Substitutions in a minibinder against a phosphoesterase

A tyrosine stood out on one strand of the target, a phosphoesterase, with lysines close by and a second strand of mixed aliphatic and acidic residues completing much of the site. The binder was a 72-residue miniprotein. All structures and binding outcomes here came from computer prediction, and none was measured.

Target sequence: MTRIGLLSDTHAYWDEKYLEYFESCDEIWHAGDIGSVEVAEKLAAFRPLRAVYGNIDGQEIRKMFPQVNRFTVDGAEVLIKHIGGYPGKYDPSVIGSLMARPPKLFISGHSHILKVKYDKTLDMLHINPGAAGMSGFHKVRTMVRFVIDNGTFKDLEVIELAG

Starting binder: MREVEIEESSGGNAAVLILIFRPSPRTLQILILLRVSPELIDRIKSLIERLKNSDAREIMEEVKKFVREFRR

The predicted pose of the binder on its target:
Amino acid sequence: MTRIGLLSDTHAYWDEKYLEYFESCDEIWHAGDIGSVEVAEKLAAFRPLRAVYGNIDGQEIRKMFPQVNRFTVDGAEVLIKHIGGYPGKYDPSVIGSLMARPPKLFISGHSHILKVKYDKTLDMLHINPGAAGMSGFHKVRTMVRFVIDNGTFKDLEVIELAG
Amino acid sequence: MREVEIEESSGGNAAVLILIFRPSPRTLQILILLRVSPELIDRIKSLIERLKNSDAREIMEEVKKFVREFRR
Repeated sequence: MTRIGLLSDTHAYWDEKYLEYFESCDEIWHAGDIGSVEVAEKLAAFRPLRAVYGNIDGQEIRKMFPQVNRFTVDGAEVLIKHIGGYPGKYDPSVIGSLMARPPKLFISGHSHILKVKYDKTLDMLHINPGAAGMSGFHKVRTMVRFVIDNGTFKDLEVIELAG
Repeated sequence: MREVEIEESSGGNAAVLILIFRPSPRTLQILILLRVSPELIDRIKSLIERLKNSDAREIMEEVKKFVREFRR
């Protein structure tokens, strides 16, 4: 089994609580709008980091991470794209990939809105972890932790950050 | 805020049930149940009502135990 810490939309804001809540995680995934190299480097120094860049990320971040990240962990194929939409309203840029070969888990960010939805047609879990940073109009900062075990998802937890 | 919330997706014969528990002020636990029959949904709702005075973590663990036993 593999323990995942997932966050998005930090917008260059560093919070020591990211590491505190991800202490038990094996790897960290960032769904884009990282905002600064410092945030990316602090996360990567703590745990193996998988990430994508988002719409506010500059050239330095775009050189470090892809726009779309598709990979397999513990029997689950995952696709991450920052501007990806959600079940019922997928972004045009990803809908072809999702339909051609649906991953078990599709992760997006951008909206700063926490979502956990299941697409029955694609047999696919969708997560948007919400925004972990201070920038934007979101009322609550959030992150997500979960476990991947032989292609299944367990122990899904939303963490609400103060501030 | 309610310590337990239930969200059903449509599709009467094989629904997806998303259960949201708040075991502490800063955390939500989300249980996603796939291919849930109307009977199982009703049994889960009844179990949650019977445990309404228990804390959210206990309710979550009892629901998980019940589903596991129901599905064998």

In the starting model, the binder's third strand paired with the target through backbone hydrogen bonds to target Leu156, Val158 and Glu160. Binder Val16 and Leu34 rested against that tyrosine, target Tyr118. Each step was built on and compared with the working design, the best one so far, which was initially the starting binder.

Step 1. Leu28His was predicted to weaken binding sharply. Leu28, in the binder's third strand, had made a backbone hydrogen bond to target Val158 and laid its side chain against that valine. With histidine, the binder could not be placed reliably on the target. A polar ring was probably a poor substitute for an aliphatic group here, and the leucine stayed.

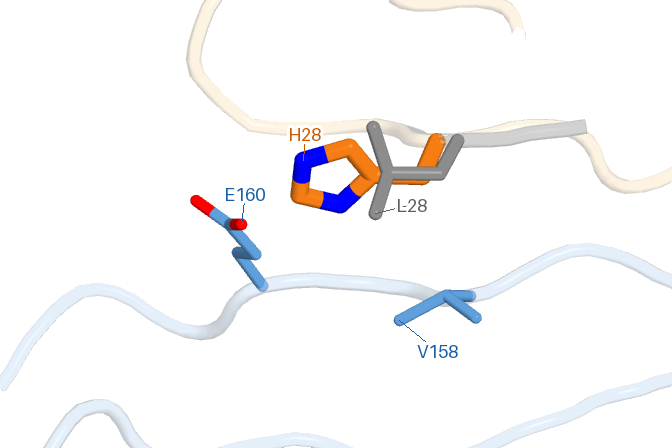
Leu28His near target Val158 and Glu160, with the old side chain in gray, the new one in orange and target residues in blue. Only one of the repeated predictions is pictured each time, with dashes for its possible hydrogen bonds; the text goes by what most predictions agree on, which may be fewer bonds.

Step 2. Ser10Tyr left predicted affinity about the same and was not kept. This binder loop position only grazed target Lys120, whether it held serine or tyrosine. The large ring apparently found no surface to settle against.

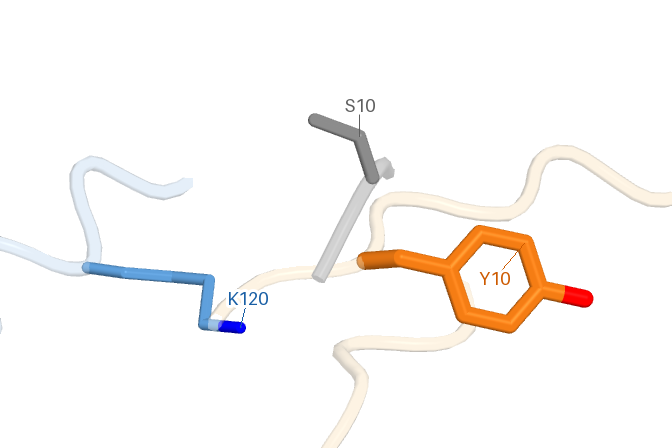
Ser10Tyr beside target Lys120.

Step 3. Leu28Lys with Gln29Ser gave a far poorer predicted binder. Binder Lys28 retained the backbone bond to target Val158 but traded hydrophobic contact with it for a salt bridge to target Glu160. Its strand neighbour Gln29 had hydrogen-bonded to and leaned on target Glu157, whereas serine merely brushed Glu157 and Leu156. The salt bridge from binder Glu7 to target Lys117 also disappeared. The new charge pair seemingly did not repay these losses, and both substitutions were dropped.

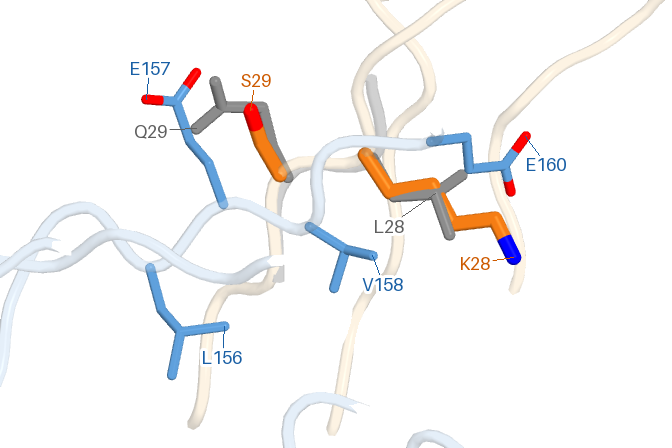
Leu28Lys and Gln29Ser with target Leu156, Glu157, Val158 and Glu160.

Step 4. Leu28Thr was expected to reduce affinity greatly and was set aside. Threonine kept both the backbone bond and the side-chain contact with target Val158, so the contacts alone did not explain the drop. Being shorter and partly polar, it may have covered the valine less well than leucine did.

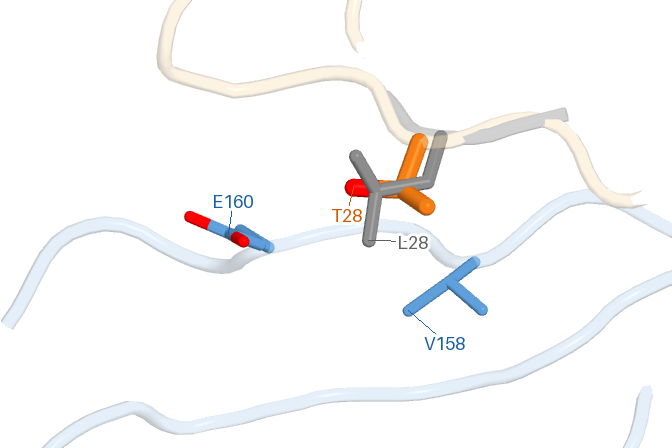
Leu28Thr near target Val158 and Glu160.

Step 5. Leu28Lys, this time alone, made a much poorer predicted binder. Where leucine had held against target Val158, lysine yielded no dependable model of the complex. It was therefore enough to cause a large predicted loss without Gln29Ser, plausibly because a charged chain could not replace leucine's hydrophobic bulk. The working design was unchanged.

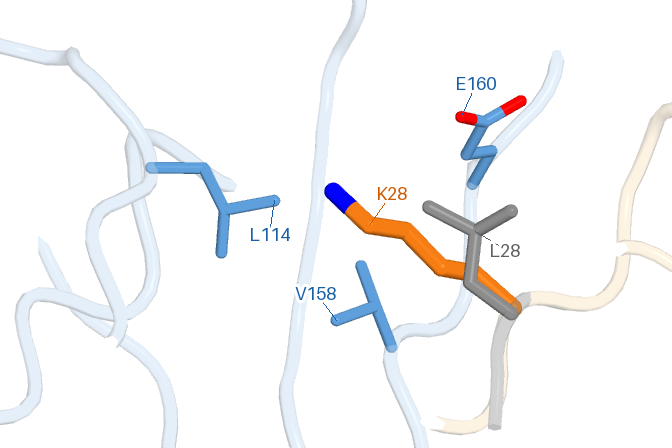
Leu28Lys, with the variant laid onto the earlier design's pose, near target Leu114, Val158 and Glu160.

Step 6. Leu34Lys had no clear effect on predicted binding. Farther along the binder's third strand, lysine still lay against target Tyr118, as leucine had, and added a hydrogen bond to it and a salt bridge to target Asp123. However, binder Arg35 lost its own bridge to Asp123, and binder Gln29 no longer nestled against target Glu157. Gains and losses may have cancelled, and Leu34 was retained.

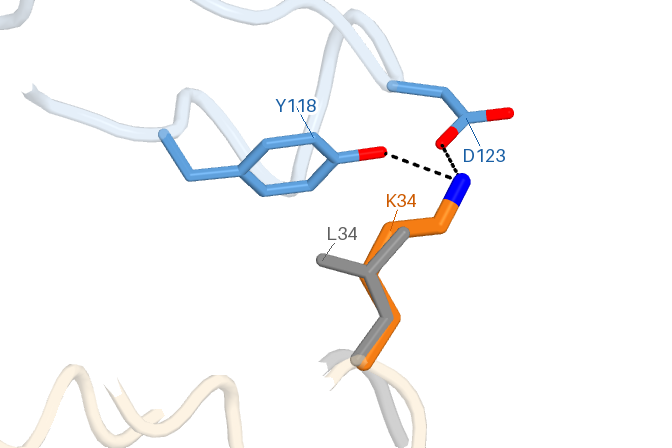
Leu34Lys with target Tyr118 and Asp123.

Step 7. With Gly11Ser, expected affinity was essentially unchanged. Both residues made only glancing contact with target Lys120 from the binder's loop, so the added hydroxyl seemed to have little to do. Glycine remained.

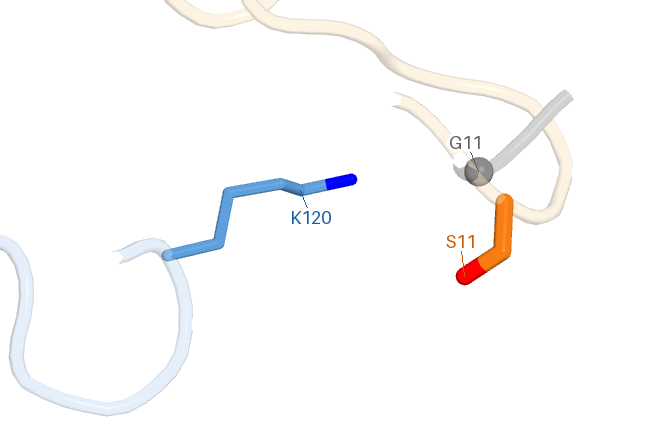
Gly11Ser beside target Lys120.

Step 8. Arg35Leu was predicted to weaken binding severely and was discarded. From the binder's third strand, arginine had formed a salt bridge with target Asp123, while leucine made no lasting contact with the target. The simplest reading was that a hydrocarbon offered the carboxylate nothing. In step 6 this bridge had been lost without evident cost, but there Lys34 had taken over the aspartate.

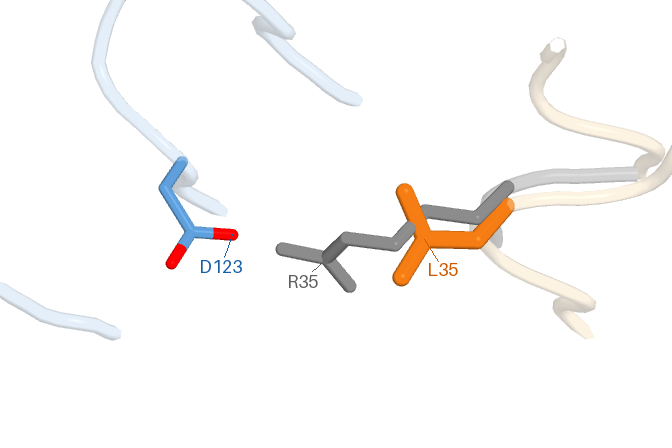
Arg35Leu near target Asp123.

Step 9. Ser10Thr together with Leu28Thr was expected to reduce affinity by a wide margin. Binder Thr10 skimmed target Lys120 just as serine had, and Thr28 again kept the backbone bond and side-chain contact with target Val158. Since Leu28Thr alone had fared similarly, it was the likely cause. Neither substitution was kept.

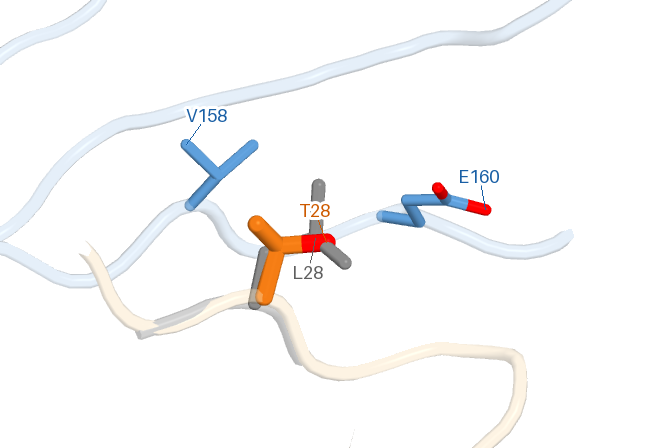
Leu28Thr near target Val158 and Glu160.

Step 10. Combining Leu28Thr and Leu34Lys produced a far poorer predicted binder, which was not carried forward. The two binder leucines had touched target Val158 and Tyr118 respectively, and without them no trustworthy bound arrangement emerged. Leu34Lys had been neutral alone, which pointed mainly to position 28.

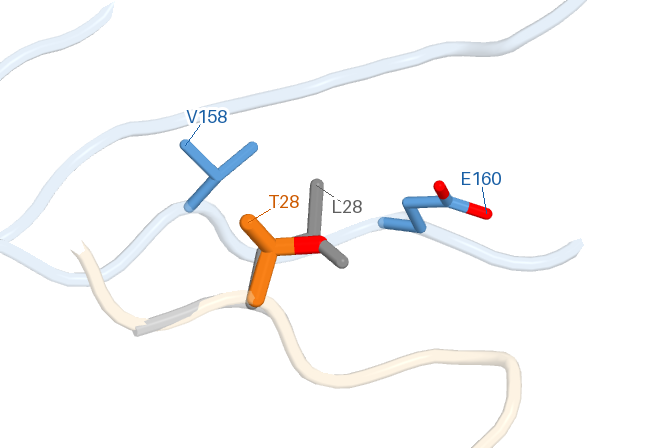
Leu28Thr alongside target Val158 and Glu160.

Step 11. Gly11Ser with Ile18Leu neither strengthened nor weakened predicted binding appreciably. Binder position 11 remained at the fringe of target Lys120. Position 18, in the binder's second strand, only brushed target Val116 and Lys117 with either isomer, so the branching probably mattered little. The pair was left out.

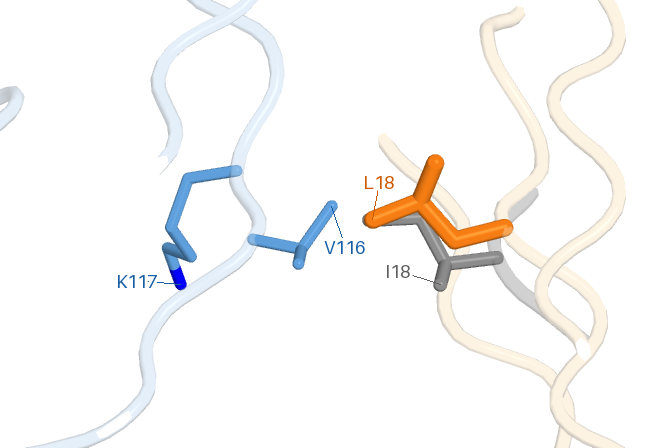
Ile18Leu near target Val116 and Lys117.

Step 12. Ala14Asp with Gln29Ser was expected to enhance affinity, and this variant became the working design. In the binder's loop, Asp14 kept alanine's backbone hydrogen bond to target Lys120. Ser29 gave up glutamine's hydrogen bond and close contact with target Glu157, only grazing it and Leu156. These contacts did not account for the gain. A negative charge near Lys120 may have helped, or a smaller residue may have eased the strand pairing, but neither substitution was tried alone.

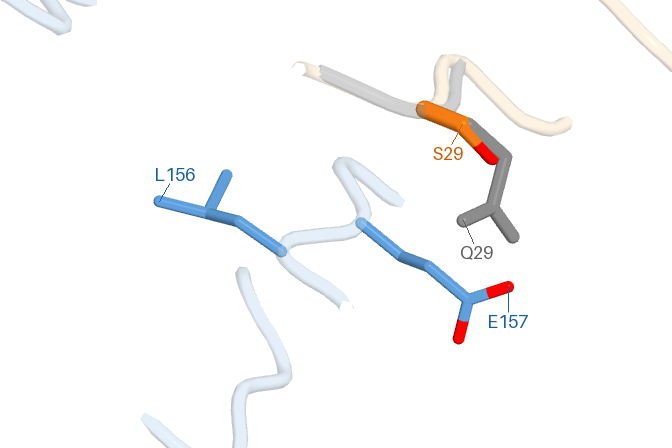
Gln29Ser with target Leu156 and Glu157.

Step 13. Thr27Ile gave a better predicted binder and joined Asp14 and Ser29 in the working design. In the binder's third strand, threonine had rested against target Glu157. Isoleucine kept that contact and also reached target Ile159. It preserved the beta-branching that suits strands while adding hydrocarbon, and the extra hydrophobic contact probably explained the improvement.

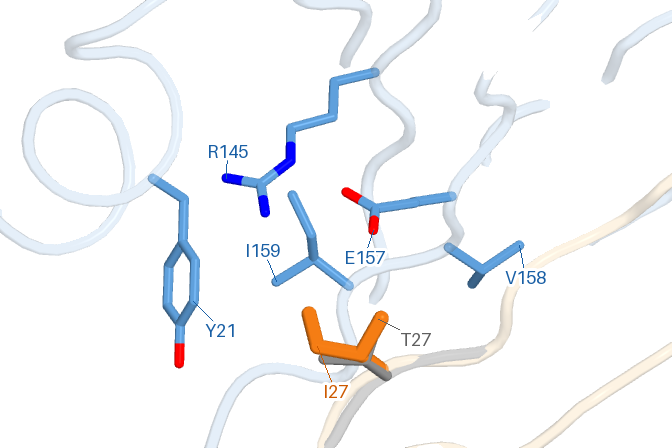
Thr27Ile with target Tyr21, Arg145, Glu157, Val158 and Ile159.

Step 14. Asn53Gly made no real difference to expected affinity and was not adopted. Neither residue engaged the target consistently from this binder loop, so there was apparently little to gain or lose.

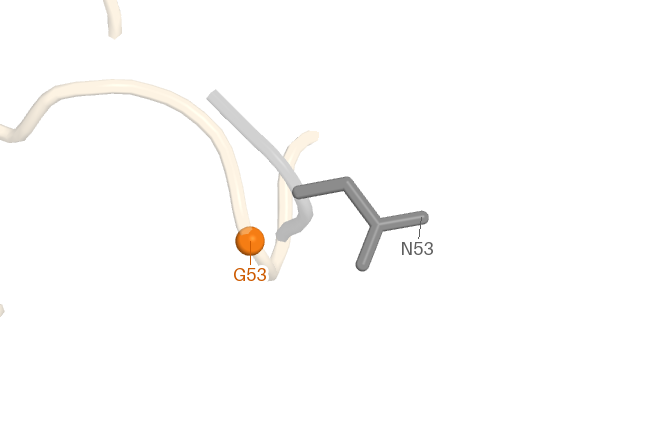
Asn53Gly, with no target residue close enough to be drawn.

Step 15. Arg22Asn with Arg26Val was predicted to weaken binding. Both lay in the binder loop leading into the third strand. Asn22 lost arginine's salt bridge to target Glu160 and found no other regular partner. Val26 kept the backbone bond to Glu160 but lost contact with target Ala162. Removing positive charge beside an acidic stretch plausibly hurt, although the cost could not be assigned to either substitution. Both arginines stayed.

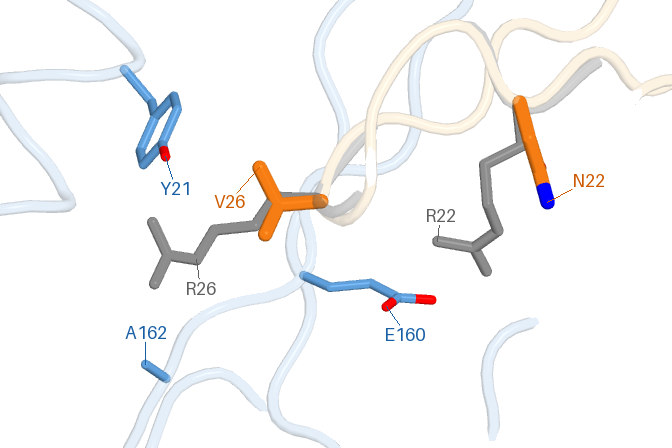
Arg26Val and Arg22Asn with target Tyr21, Glu160 and Ala162.

Step 16. Leu34Val was about as good a predicted binder as the working design and did not replace it. Valine still lay against target Tyr118. Binder Ile32 gained contact with target Val116, and the bridge from binder Arg35 to target Asp123, absent from the working design by then, returned. Like lysine earlier, valine seemed to offer enough hydrocarbon for the tyrosine.

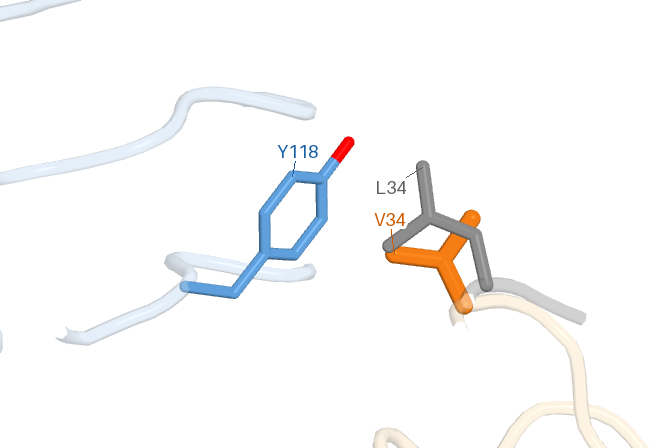
Leu34Val against target Tyr118.

Step 17. Lys64Glu left predicted binding roughly level. In the binder's second helix, it turned a salt bridge with target Asp155 into a close approach of like charges. The contacts did not explain why this cost so little, though exposure to solvent may have softened the interaction. Lysine was retained.

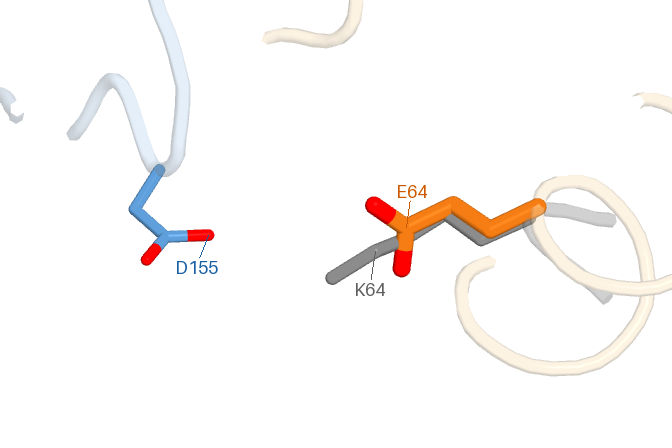
Lys64Glu near target Asp155.

Step 18. Ile30Val was not expected to change affinity noticeably. In the binder's third strand, valine preserved the backbone bond and side-chain contact with target Leu156 but no longer reached target Val116. That extra reach appeared dispensable. The working design kept Ile30.

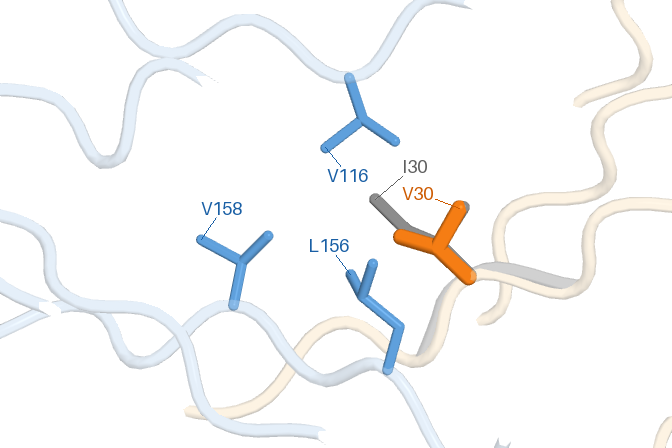
Ile30Val with target Val116, Leu156 and Val158.

The best design overall was the one from step 13, carrying Ala14Asp, Thr27Ile and Gln29Ser. It was a far better predicted binder than the start, and its interface was modelled with confidence.

Final binder: MREVEIEESSGGNDAVLILIFRPSPRILSILILLRVSPELIDRIKSLIERLKNSDAREIMEEVKKFVREFRR

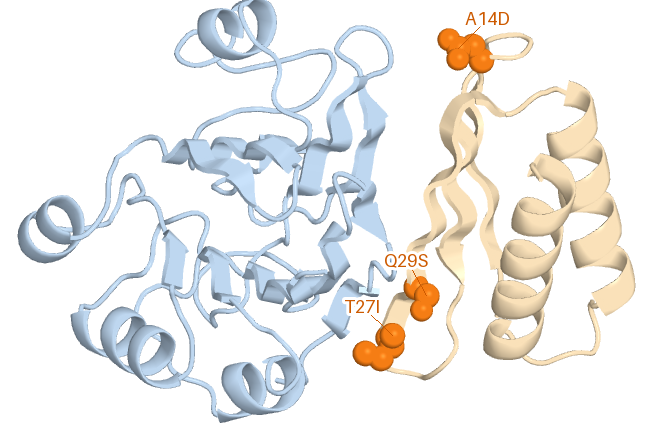
The whole final complex, with the target in pale blue, the binder in pale orange and the side chains that differ from the start as orange spheres.

The predictions favored a binder strand paired to the backbone of target Leu156, Val158 and Glu160 and lined with aliphatic side chains. They favored leucine at binder position 28 against target Val158, and isoleucine at 27 to reach target Ile159. Binder position 30 accepted isoleucine or valine against target Leu156, and position 34 accepted leucine, valine or lysine against target Tyr118. Binder Val16 on Tyr118, Ile32 on target Leu125 and Glu7 paired with target Lys117 persisted in the final model but were never varied.

Around this strand, the predictions favored binder Asp14 and Ser29 as a pair, and keeping Arg22 and Arg26 near target Glu160. They were largely indifferent to the substitutions tried at binder positions 10, 11, 18, 53 and 64. They argued against leucine in place of binder Arg35, although its bridge to target Asp123 was missing from the final model. Most consistently, they argued against polar or charged residues at binder position 28, even when the backbone bond survived or a new salt bridge formed.